Scientist: The target is a ParB/sulfiredoxin domain-containing protein from Actinomycetota, possibly just one domain of it: MDDQGRFGLETALAAAERDELAVWVGDFLASAGSDNEVLGAALAQRPHWWVGPLELELSDLERLAGPEDDALCAVDDEEWEDDIDSMEDSLGDGWAPPPLLVQYDGGRLLLQDGNHRYEAMVRAGERRGWGIVYFDVEADRDRFVADHGVSGHVPTNG

The starting nanobody, numbered sequentially along its chain, is: QVQLVESGGGLAKPGGSLRLSCVATGTSVRFRRAGWYRQAPGKDRELVAEISISGSTNYADSVKGRFTISRDDAKNAVYLQMSDLKSEDTAVYYCNIPRLRVAGSSSDDDDYWGQGTRVTVSS

In silico complex, binder last:
Amino acid sequence: MDDQGRFGLETALAAAERDELAVWVGDFLASAGSDNEVLGAALAQRPHWWVGPLELELSDLERLAGPEDDALCAVDDEEWEDDIDSMEDSLGDGWAPPPLLVQYDGGRLLLQDGNHRYEAMVRAGERRGWGIVYFDVEADRDRFVADHGVSGHVPTNG
Amino acid sequence: QVQLVESGGGLAKPGGSLRLSCVATGTSVRFRRAGWYRQAPGKDRELVAEISISGSTNYADSVKGRFTISRDDAKNAVYLQMSDLKSEDTAVYYCNIPRLRVAGSSSDDDDYWGQGTRVTVSS
Repeated sequence: MDDQGRFGLETALAAAERDELAVWVGDFLASAGSDNEVLGAALAQRPHWWVGPLELELSDLERLAGPEDDALCAVDDEEWEDDIDSMEDSLGDGWAPPPLLVQYDGGRLLLQDGNHRYEAMVRAGERRGWGIVYFDVEADRDRFVADHGVSGHVPTNG
Repeated sequence: QVQLVESGGGLAKPGGSLRLSCVATGTSVRFRRAGWYRQAPGKDRELVAEISISGSTNYADSVKGRFTISRDDAKNAVYLQMSDLKSEDTAVYYCNIPRLRVAGSSSDDDDYWGQGTRVTVSS
């Protein structure tokens, strides 16, 4: 199975049902589809708690970085726009992107991986997108599940 | 369990004002998306106003500039300030707090809804 079939909503859901989301996320962050080994290494240094895949309102997510915020991204700006245009076209063709990776932080939902996919979904007029939420503290995950009325299967990860 | 209790509805004249309140128990409104919907007789329920987790607001075109949604963490409440009321604002108004949908589950899980508060605008 190539990387395109390996990392999507269905494989993330299957991993969640096996309580293997952390492994799935680590593999995805190291893959060509994400190429975010710095985040993958950081997540591997300590345990985290996971919920998802969840359907999230895109306007609830905080995006902490973008090419417009970084003067060193002048060449990356053209590549960034080309990537976004390509992803937007794929969304129009029915492509289901891999879930966004979101960190819970004191009530905030911080987008940690998927900036190009997020921007493409917003430009395509999408209101919602699939995401995986991770927590630095188990009690925060448990409180989130209880407070938000999350229904259905909620994987555990310790 | 979560309960939402609306209040503040009633009879108003055109051009008047009302303030609707929604008090939540069993959950916190802090860091929650919340909204007000309304349903006139014989019509589908429609979004009136919503406030995101971050505090960003969105309004139906028919109420923009006249209605304001807000959240009060200390009182655990969501408000709808209605000004310049018109006869077409007559409806039952409902408070809403969305539930998060998990992949692989049925999409028919209901959000949290209040019982509704009636607003009547007539001369």

How does it sit?

Colleague: All structures here are models, so every effect on binding is computed rather than measured. CDR1 lies against the target's Gly106, Gly107, Asp147 and His148, and CDR2 near its Asp60 and Arg127. CDR3 pairs with the backbone of the target's Pro53 and Glu55, amid hydrophobic side chains.

Scientist: In CDR3, Pro98 has no stable contact and Gly104 grazes the target's Leu13. What about leucine in place of Pro98 and threonine in place of Gly104?

Colleague: The predicted effect is strongly negative, and no reliable pose emerges. Proline and glycine may help shape the loop, but neither mutation can be blamed individually.

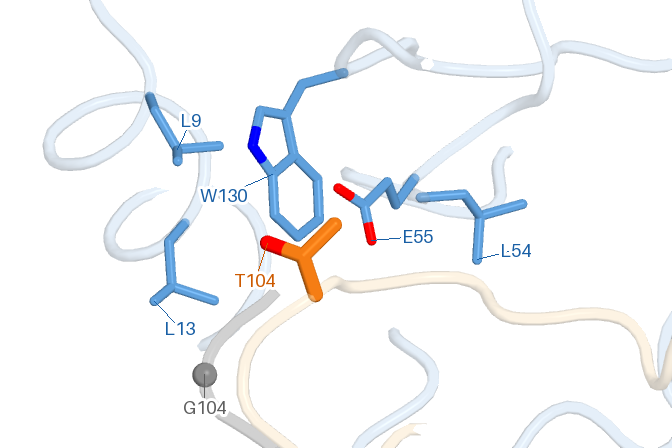
Threonine in place of Gly104, overlaid on the earlier pose near Leu13 and Trp130, with the old residue gray, the new orange and the target blue. Throughout, dashed lines are the polar contacts of just the one model drawn; the text counts only contacts that most of the models share.

Scientist: And tyrosine in place of Val102, which rests on the target's Leu54 and Val150?

Colleague: Predicted affinity is higher, making this the running best. Tyrosine contacts the target's Leu13, Gly52, Pro53, Leu54 and His153 and hydrogen-bonds to Glu17. The ring probably covers surface that valine cannot reach.

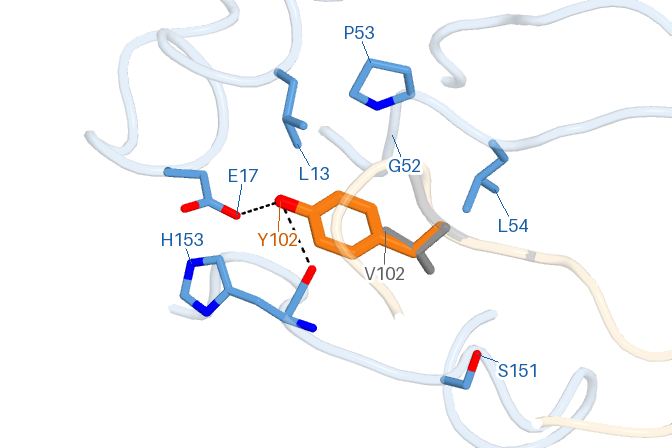
Tyrosine in place of Val102, with the target's Leu13, Glu17, Pro53 and His153.

Scientist: CDR2's Ile53 touches the target's Asp60 and Leu109, its backbone hydrogen-bonding to Asp60. What does valine do there?

Colleague: It is predicted to be neutral, so isoleucine stays. Valine loses Leu109 but keeps both Asp60 interactions, suggesting the extra carbon matters little.

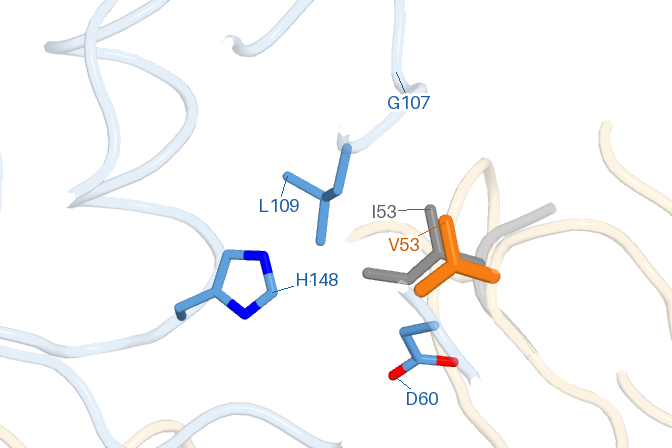
Valine in place of Ile53, near the target's Asp60 and Leu109.

Scientist: What about leucine in place of Glu50, which forms a salt bridge with the target's Arg127?

Colleague: That is predicted to weaken binding greatly. Leucine makes no lasting contact, and presumably cannot offset the arginine's charge.

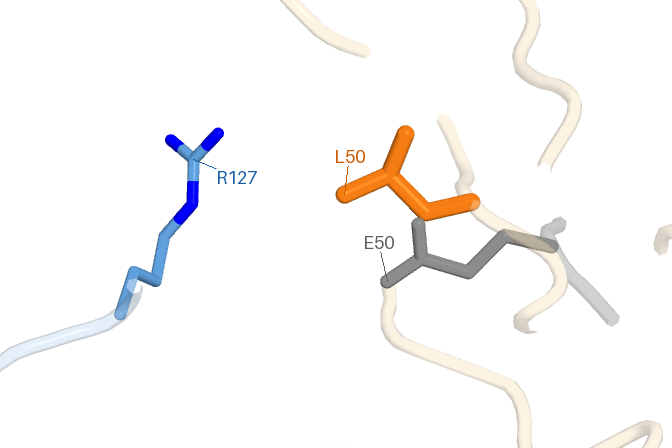
Leucine in place of Glu50, opposite the target's Arg127.

Scientist: Suppose valine in place of Ile53 comes with asparagine in place of Ser54, which brushes the target's Glu62?

Colleague: The pair is predicted to be beneficial, and both join Tyr102 in the running best. Valine still holds the target's Asp60, while asparagine only skims Ser59 and Glu62. Valine's neutrality alone points to asparagine or the combination, though the contacts don't explain the gain.

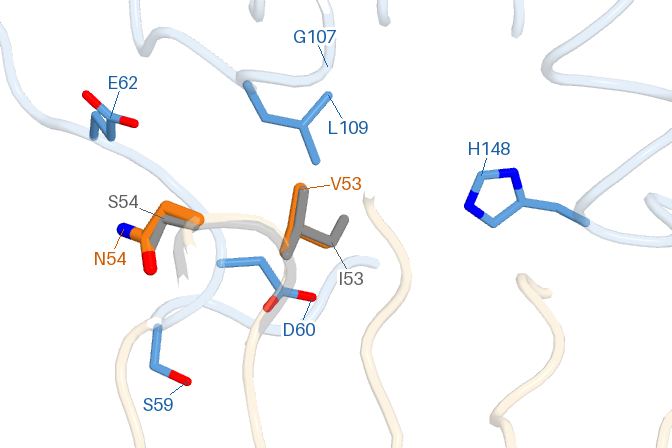
Valine in place of Ile53 and asparagine in place of Ser54, near the target's Ser59, Asp60 and Glu62.

Scientist: Tyr102 now lies against the target's Leu13, Gly52, Pro53, Leu54, Gly152 and His153. How does phenylalanine compare?

Colleague: Predicted affinity is lower. The ring shifts to the target's Val51 and Val150, retaining only Leu54. The hydroxyl may help position it, although the Glu17 hydrogen bond is absent from the running best's model.

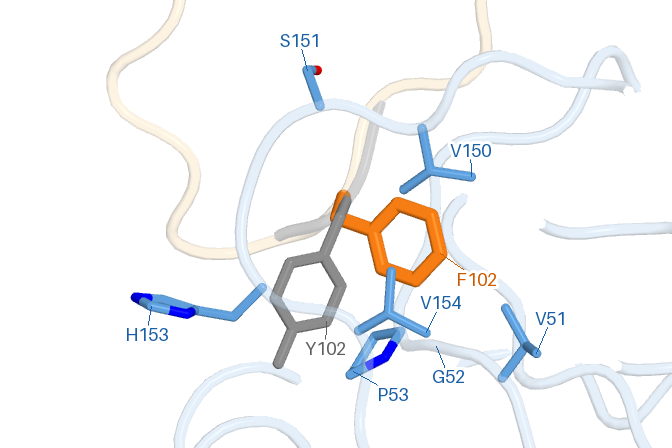
Phenylalanine in place of Tyr102, with the target's Val51, Pro53, Val150 and His153.

Scientist: CDR1's Arg33 touches the target's Glu57, hydrogen-bonds to Ser59 and forms a salt bridge with Asp60. What about histidine?

Colleague: Predicted affinity is essentially unchanged, and arginine stays. Histidine still touches Glu57 and hydrogen-bonds to Asp60. Elsewhere, salt bridges to the target's Arg127 and Arg128 appear while two CDR1 contacts go, so gains and losses may cancel.

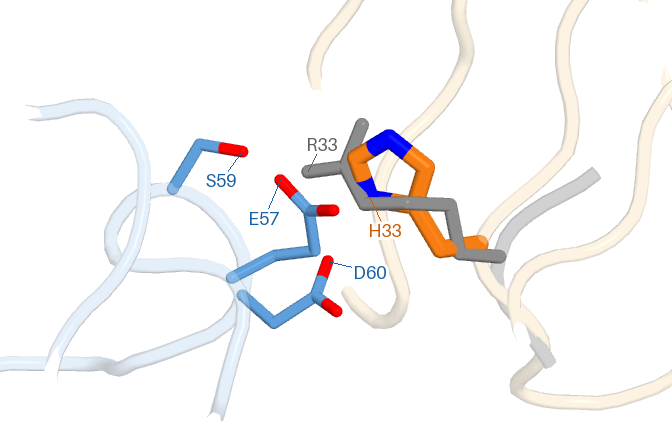
Histidine in place of Arg33, beside the target's Glu57, Ser59 and Asp60.

Scientist: Take arginine in place of Tyr102, with its broad contacts, plus asparagine in place of Gly104, which grazes the target's Leu13 and Glu17.

Colleague: The predicted effect is negative. Arginine hydrogen-bonds to the target's Ser151 backbone and His153 but leaves Leu13, Pro53 and Leu54, and asparagine finds no stable partner. Lost hydrophobic packing is plausible, but either mutation could be responsible.

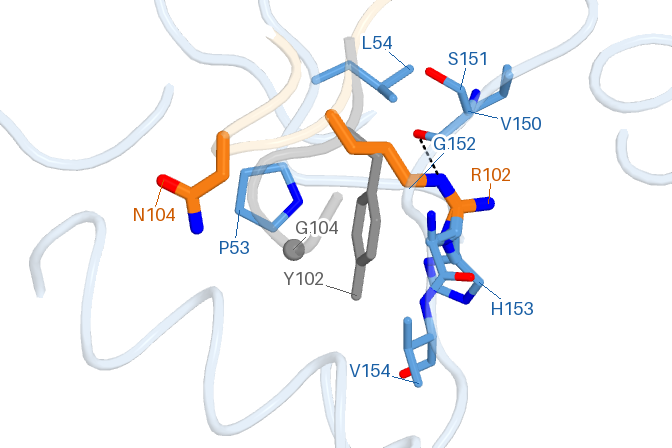
Arginine in place of Tyr102 and asparagine in place of Gly104, near the target's Leu54, Ser151 and His153.

Scientist: CDR2's Ser52 only just reaches the target's Ser59 and Asp60. What happens with histidine?

Colleague: It is predicted to be highly deleterious. Histidine hydrogen-bonds to Ser59, but the binder's Arg33 loses its bonds to Ser59 and Asp60, pairing with Glu57 instead, and Val53 loses its backbone bond. The ring probably crowds this network.

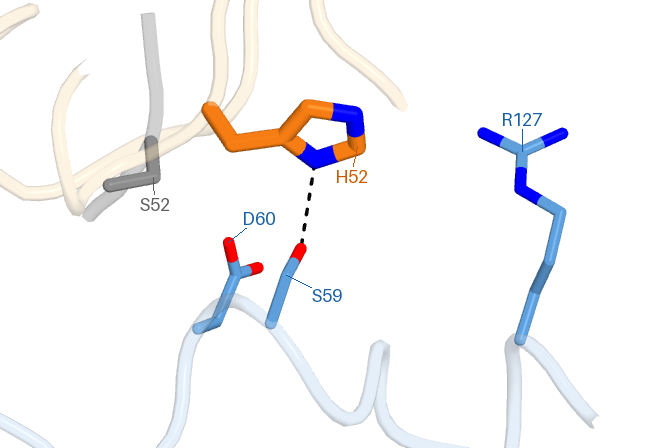
Histidine in place of Ser52, near the target's Ser59, Asp60 and Arg127.

Scientist: Leu100 nestles against the target's Leu56, Phe144 and His148. What about glycine there, with alanine in place of Tyr102 on the neighboring patch?

Colleague: Predicted affinity is far lower, with no dependable pose. Removing two large side chains likely strips away much of CDR3's packing, though their shares can't be separated.

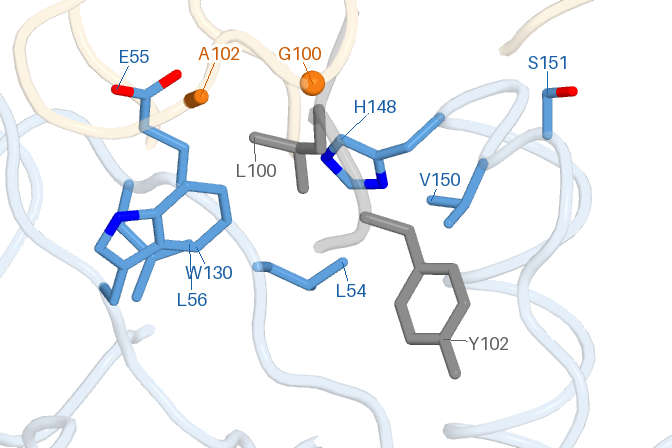
Glycine in place of Leu100 and alanine in place of Tyr102, overlaid on the earlier pose near the target's Leu54, Leu56 and His148.

Scientist: Arg32 lies on the target's His148, hydrogen-bonding to it and to the Asp147 backbone. And glutamate in its place?

Colleague: The predicted effect is sharply negative. Glutamate still touches His148 but sits close to the target's Asp60, and the binder's Thr27 and Phe31 lose their contacts. Charge repulsion may be displacing CDR1.

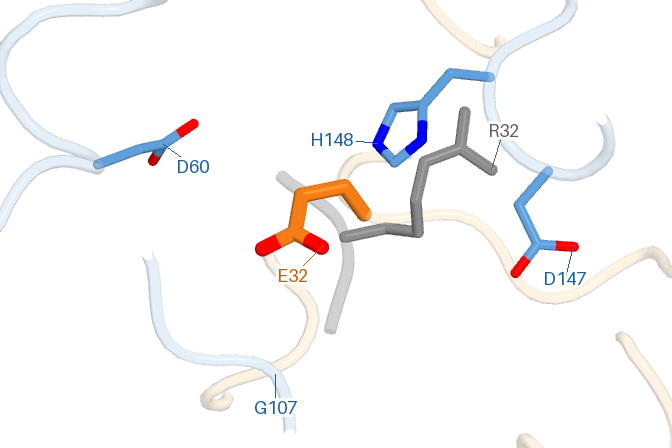
Glutamate in place of Arg32, with the target's Asp60, Asp147 and His148.

Scientist: Thr27 hydrogen-bonds to the target's Asp147 backbone, and Phe31 covers its Gly106 and Gly107. What about asparagine in place of Thr27 and glutamine in place of Phe31?

Colleague: Together they are predicted to weaken binding substantially. Asparagine keeps the hydrogen bond, while glutamine reaches only Gly107. A flat ring may suit those glycines better, but neither mutation is isolated.

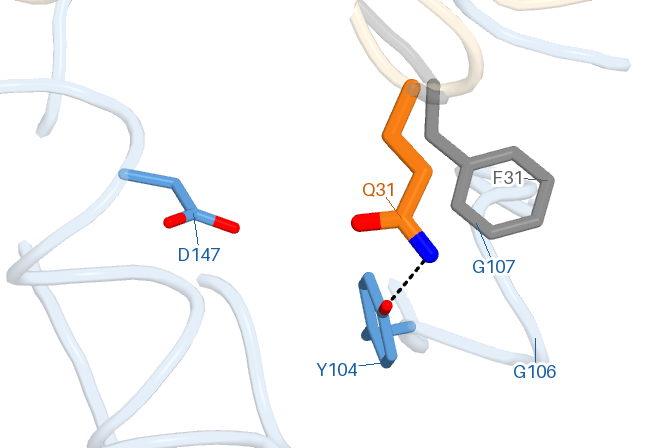
Glutamine in place of Phe31, near the target's Gly106 and Gly107.

Scientist: Back at Ser52, at the edge of the target's Ser59 and Asp60, how does aspartate fare?

Colleague: It is predicted to be deleterious. It brings negative charge beside Asp60, and the binder's Val53 again loses its backbone bond. Alongside the histidine result, this suggests a preference for something small and uncharged.

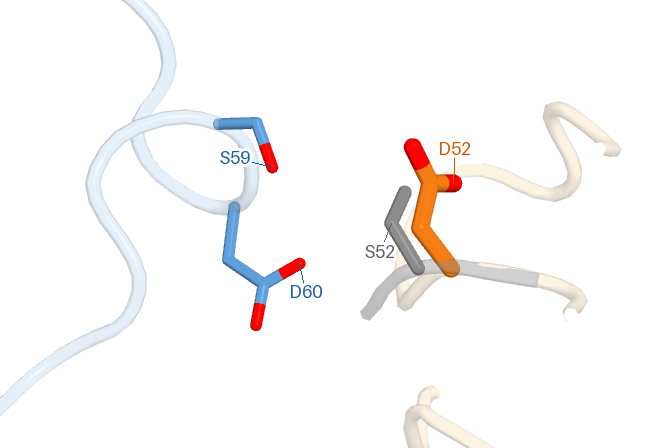
Aspartate in place of Ser52, beside the target's Ser59 and Asp60.

Scientist: And isoleucine in place of Ser28, which lightly touches the target's Asp147?

Colleague: Predicted affinity is much lower. Isoleucine presses on Asp147, the binder's Thr27 and Phe31 lose their contacts, and its Arg32 moves toward the target's Gly107 and Leu109. The added bulk seems to reposition CDR1.

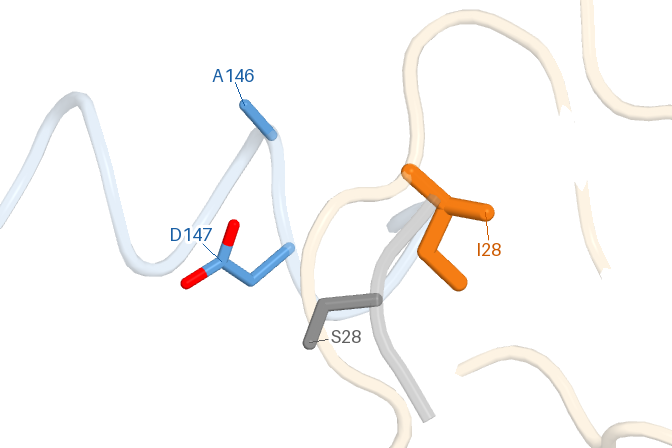
Isoleucine in place of Ser28 near the target's Ala146 and Asp147, with the old binder overlaid on the new pose.

Scientist: What about leucine in place of Arg32, the residue hydrogen-bonded to the target's Asp147 and His148?

Colleague: That is predicted to strengthen binding, and Leu32 enters the running best. It sits against both residues without hydrogen bonds. Meanwhile, the binder's Leu100 gains backbone bonds to the target's His148 and Ser151, and Tyr102 regains Glu17. Nonpolar packing here may let CDR3 settle more closely.

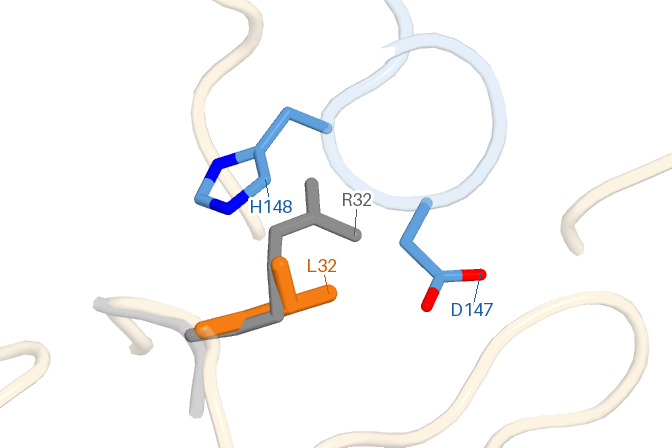
Leucine in place of Arg32, against the target's Asp147 and His148.

Scientist: Val53 touches the target's Asp60 and Leu109 and keeps its backbone bond to Asp60. What does asparagine do there?

Colleague: The predicted effect is negative. Asparagine retains Asp60 and adds a hydrogen bond to the target's Gly107 backbone, but the binder's Thr27 and Phe31 lose their contacts. The new bond may come at CDR1's expense.

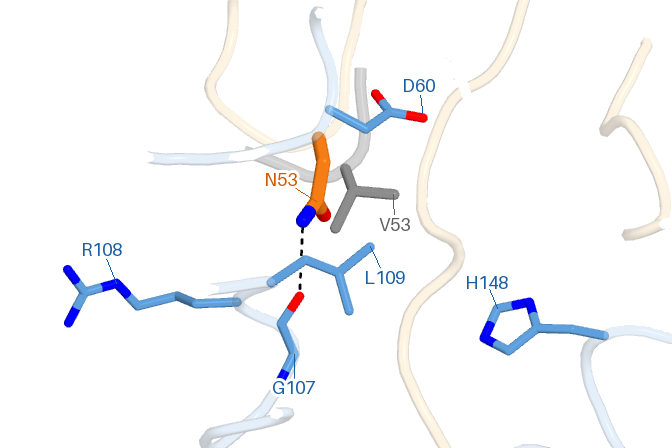
Asparagine in place of Val53, with the target's Asp60, Gly107 and Leu109.

Scientist: Consider serine in place of Leu100, which packs against the target's Leu56, Phe144 and His148, with asparagine in place of Tyr112, which touches its Gly149.

Colleague: The variant is predicted to be severely deleterious, and its pose is uncertain. Serine probably cannot fill leucine's hydrophobic site, but losing Tyr112 may also contribute.

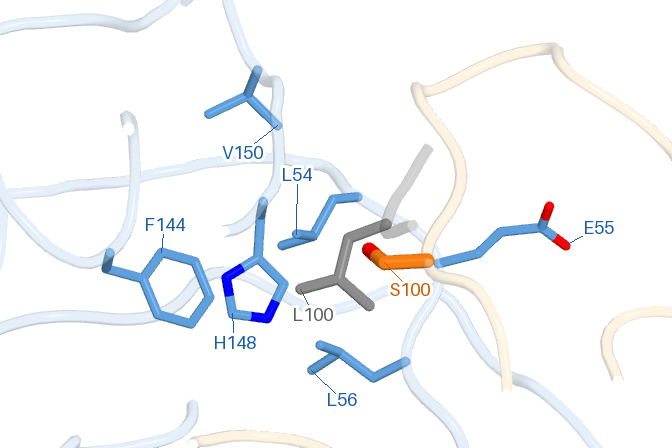
Serine in place of Leu100, near the target's Leu56, Phe144 and His148.

Scientist: And serine in place of Leu32, which rests on the target's Asp147 and His148?

Colleague: Predicted affinity is far lower. Serine scarcely reaches either residue, and the binder's Val53 and Tyr102 each lose a contact. Leucine's benefit therefore seems to involve filling this space, beyond removing arginine's charge.

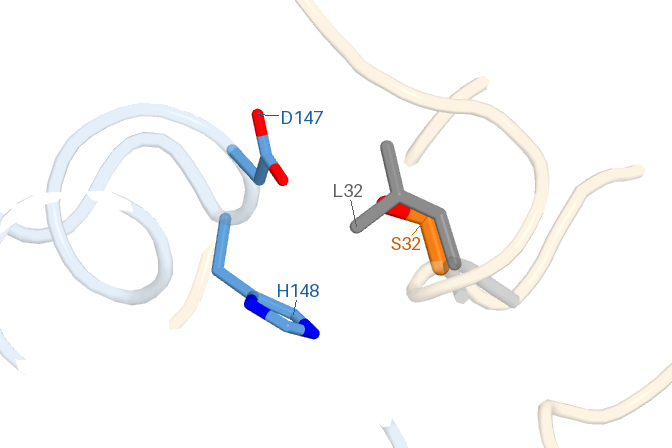
Serine in place of Leu32, near the target's Asp147 and His148.

Scientist: Which design is best overall?

Colleague: The one carrying Leu32, Val53, Asn54 and Tyr102, with a confidently modeled interface and much higher predicted affinity than the start: QVQLVESGGGLAKPGGSLRLSCVATGTSVRFLRAGWYRQAPGKDRELVAEISVNGSTNYADSVKGRFTISRDDAKNAVYLQMSDLKSEDTAVYYCNIPRLRYAGSSSDDDDYWGQGTRVTVSS

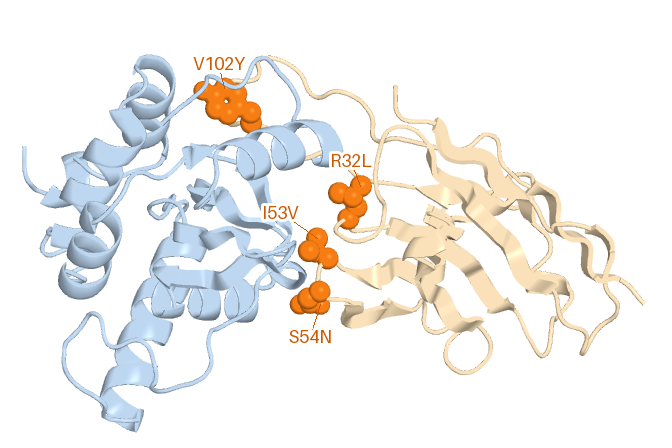
The final complex, with the target pale blue, the binder pale orange and the side chains that differ from the start as orange spheres.

Scientist: So what does this target want from a binder?

Colleague: The predictions favor a CDR3 that pairs with the target's backbone and covers its hydrophobic surface. That means tyrosine at 102, reaching the target's Leu13, Pro53 and Glu17, and probably leucine at 100, against Leu56 and Phe144. The binder's Arg101 and Ala103, never varied, supply backbone bonds to Glu55 and Pro53.

In CDR1, they favor leucine at 32 against the target's His148, a small residue at 28, Thr27 and Phe31 kept as a pair, and arginine or histidine at 33 facing Asp60. In CDR2, they favor serine at 52, valine at 53 together with asparagine at 54, and glutamate at 50, although its salt bridge comes and goes between models.

They disfavor negative charge near the target's Asp60, extra bulk at binder positions 28 and 52, shrinking the main packing residues, and new contacts that displace existing ones.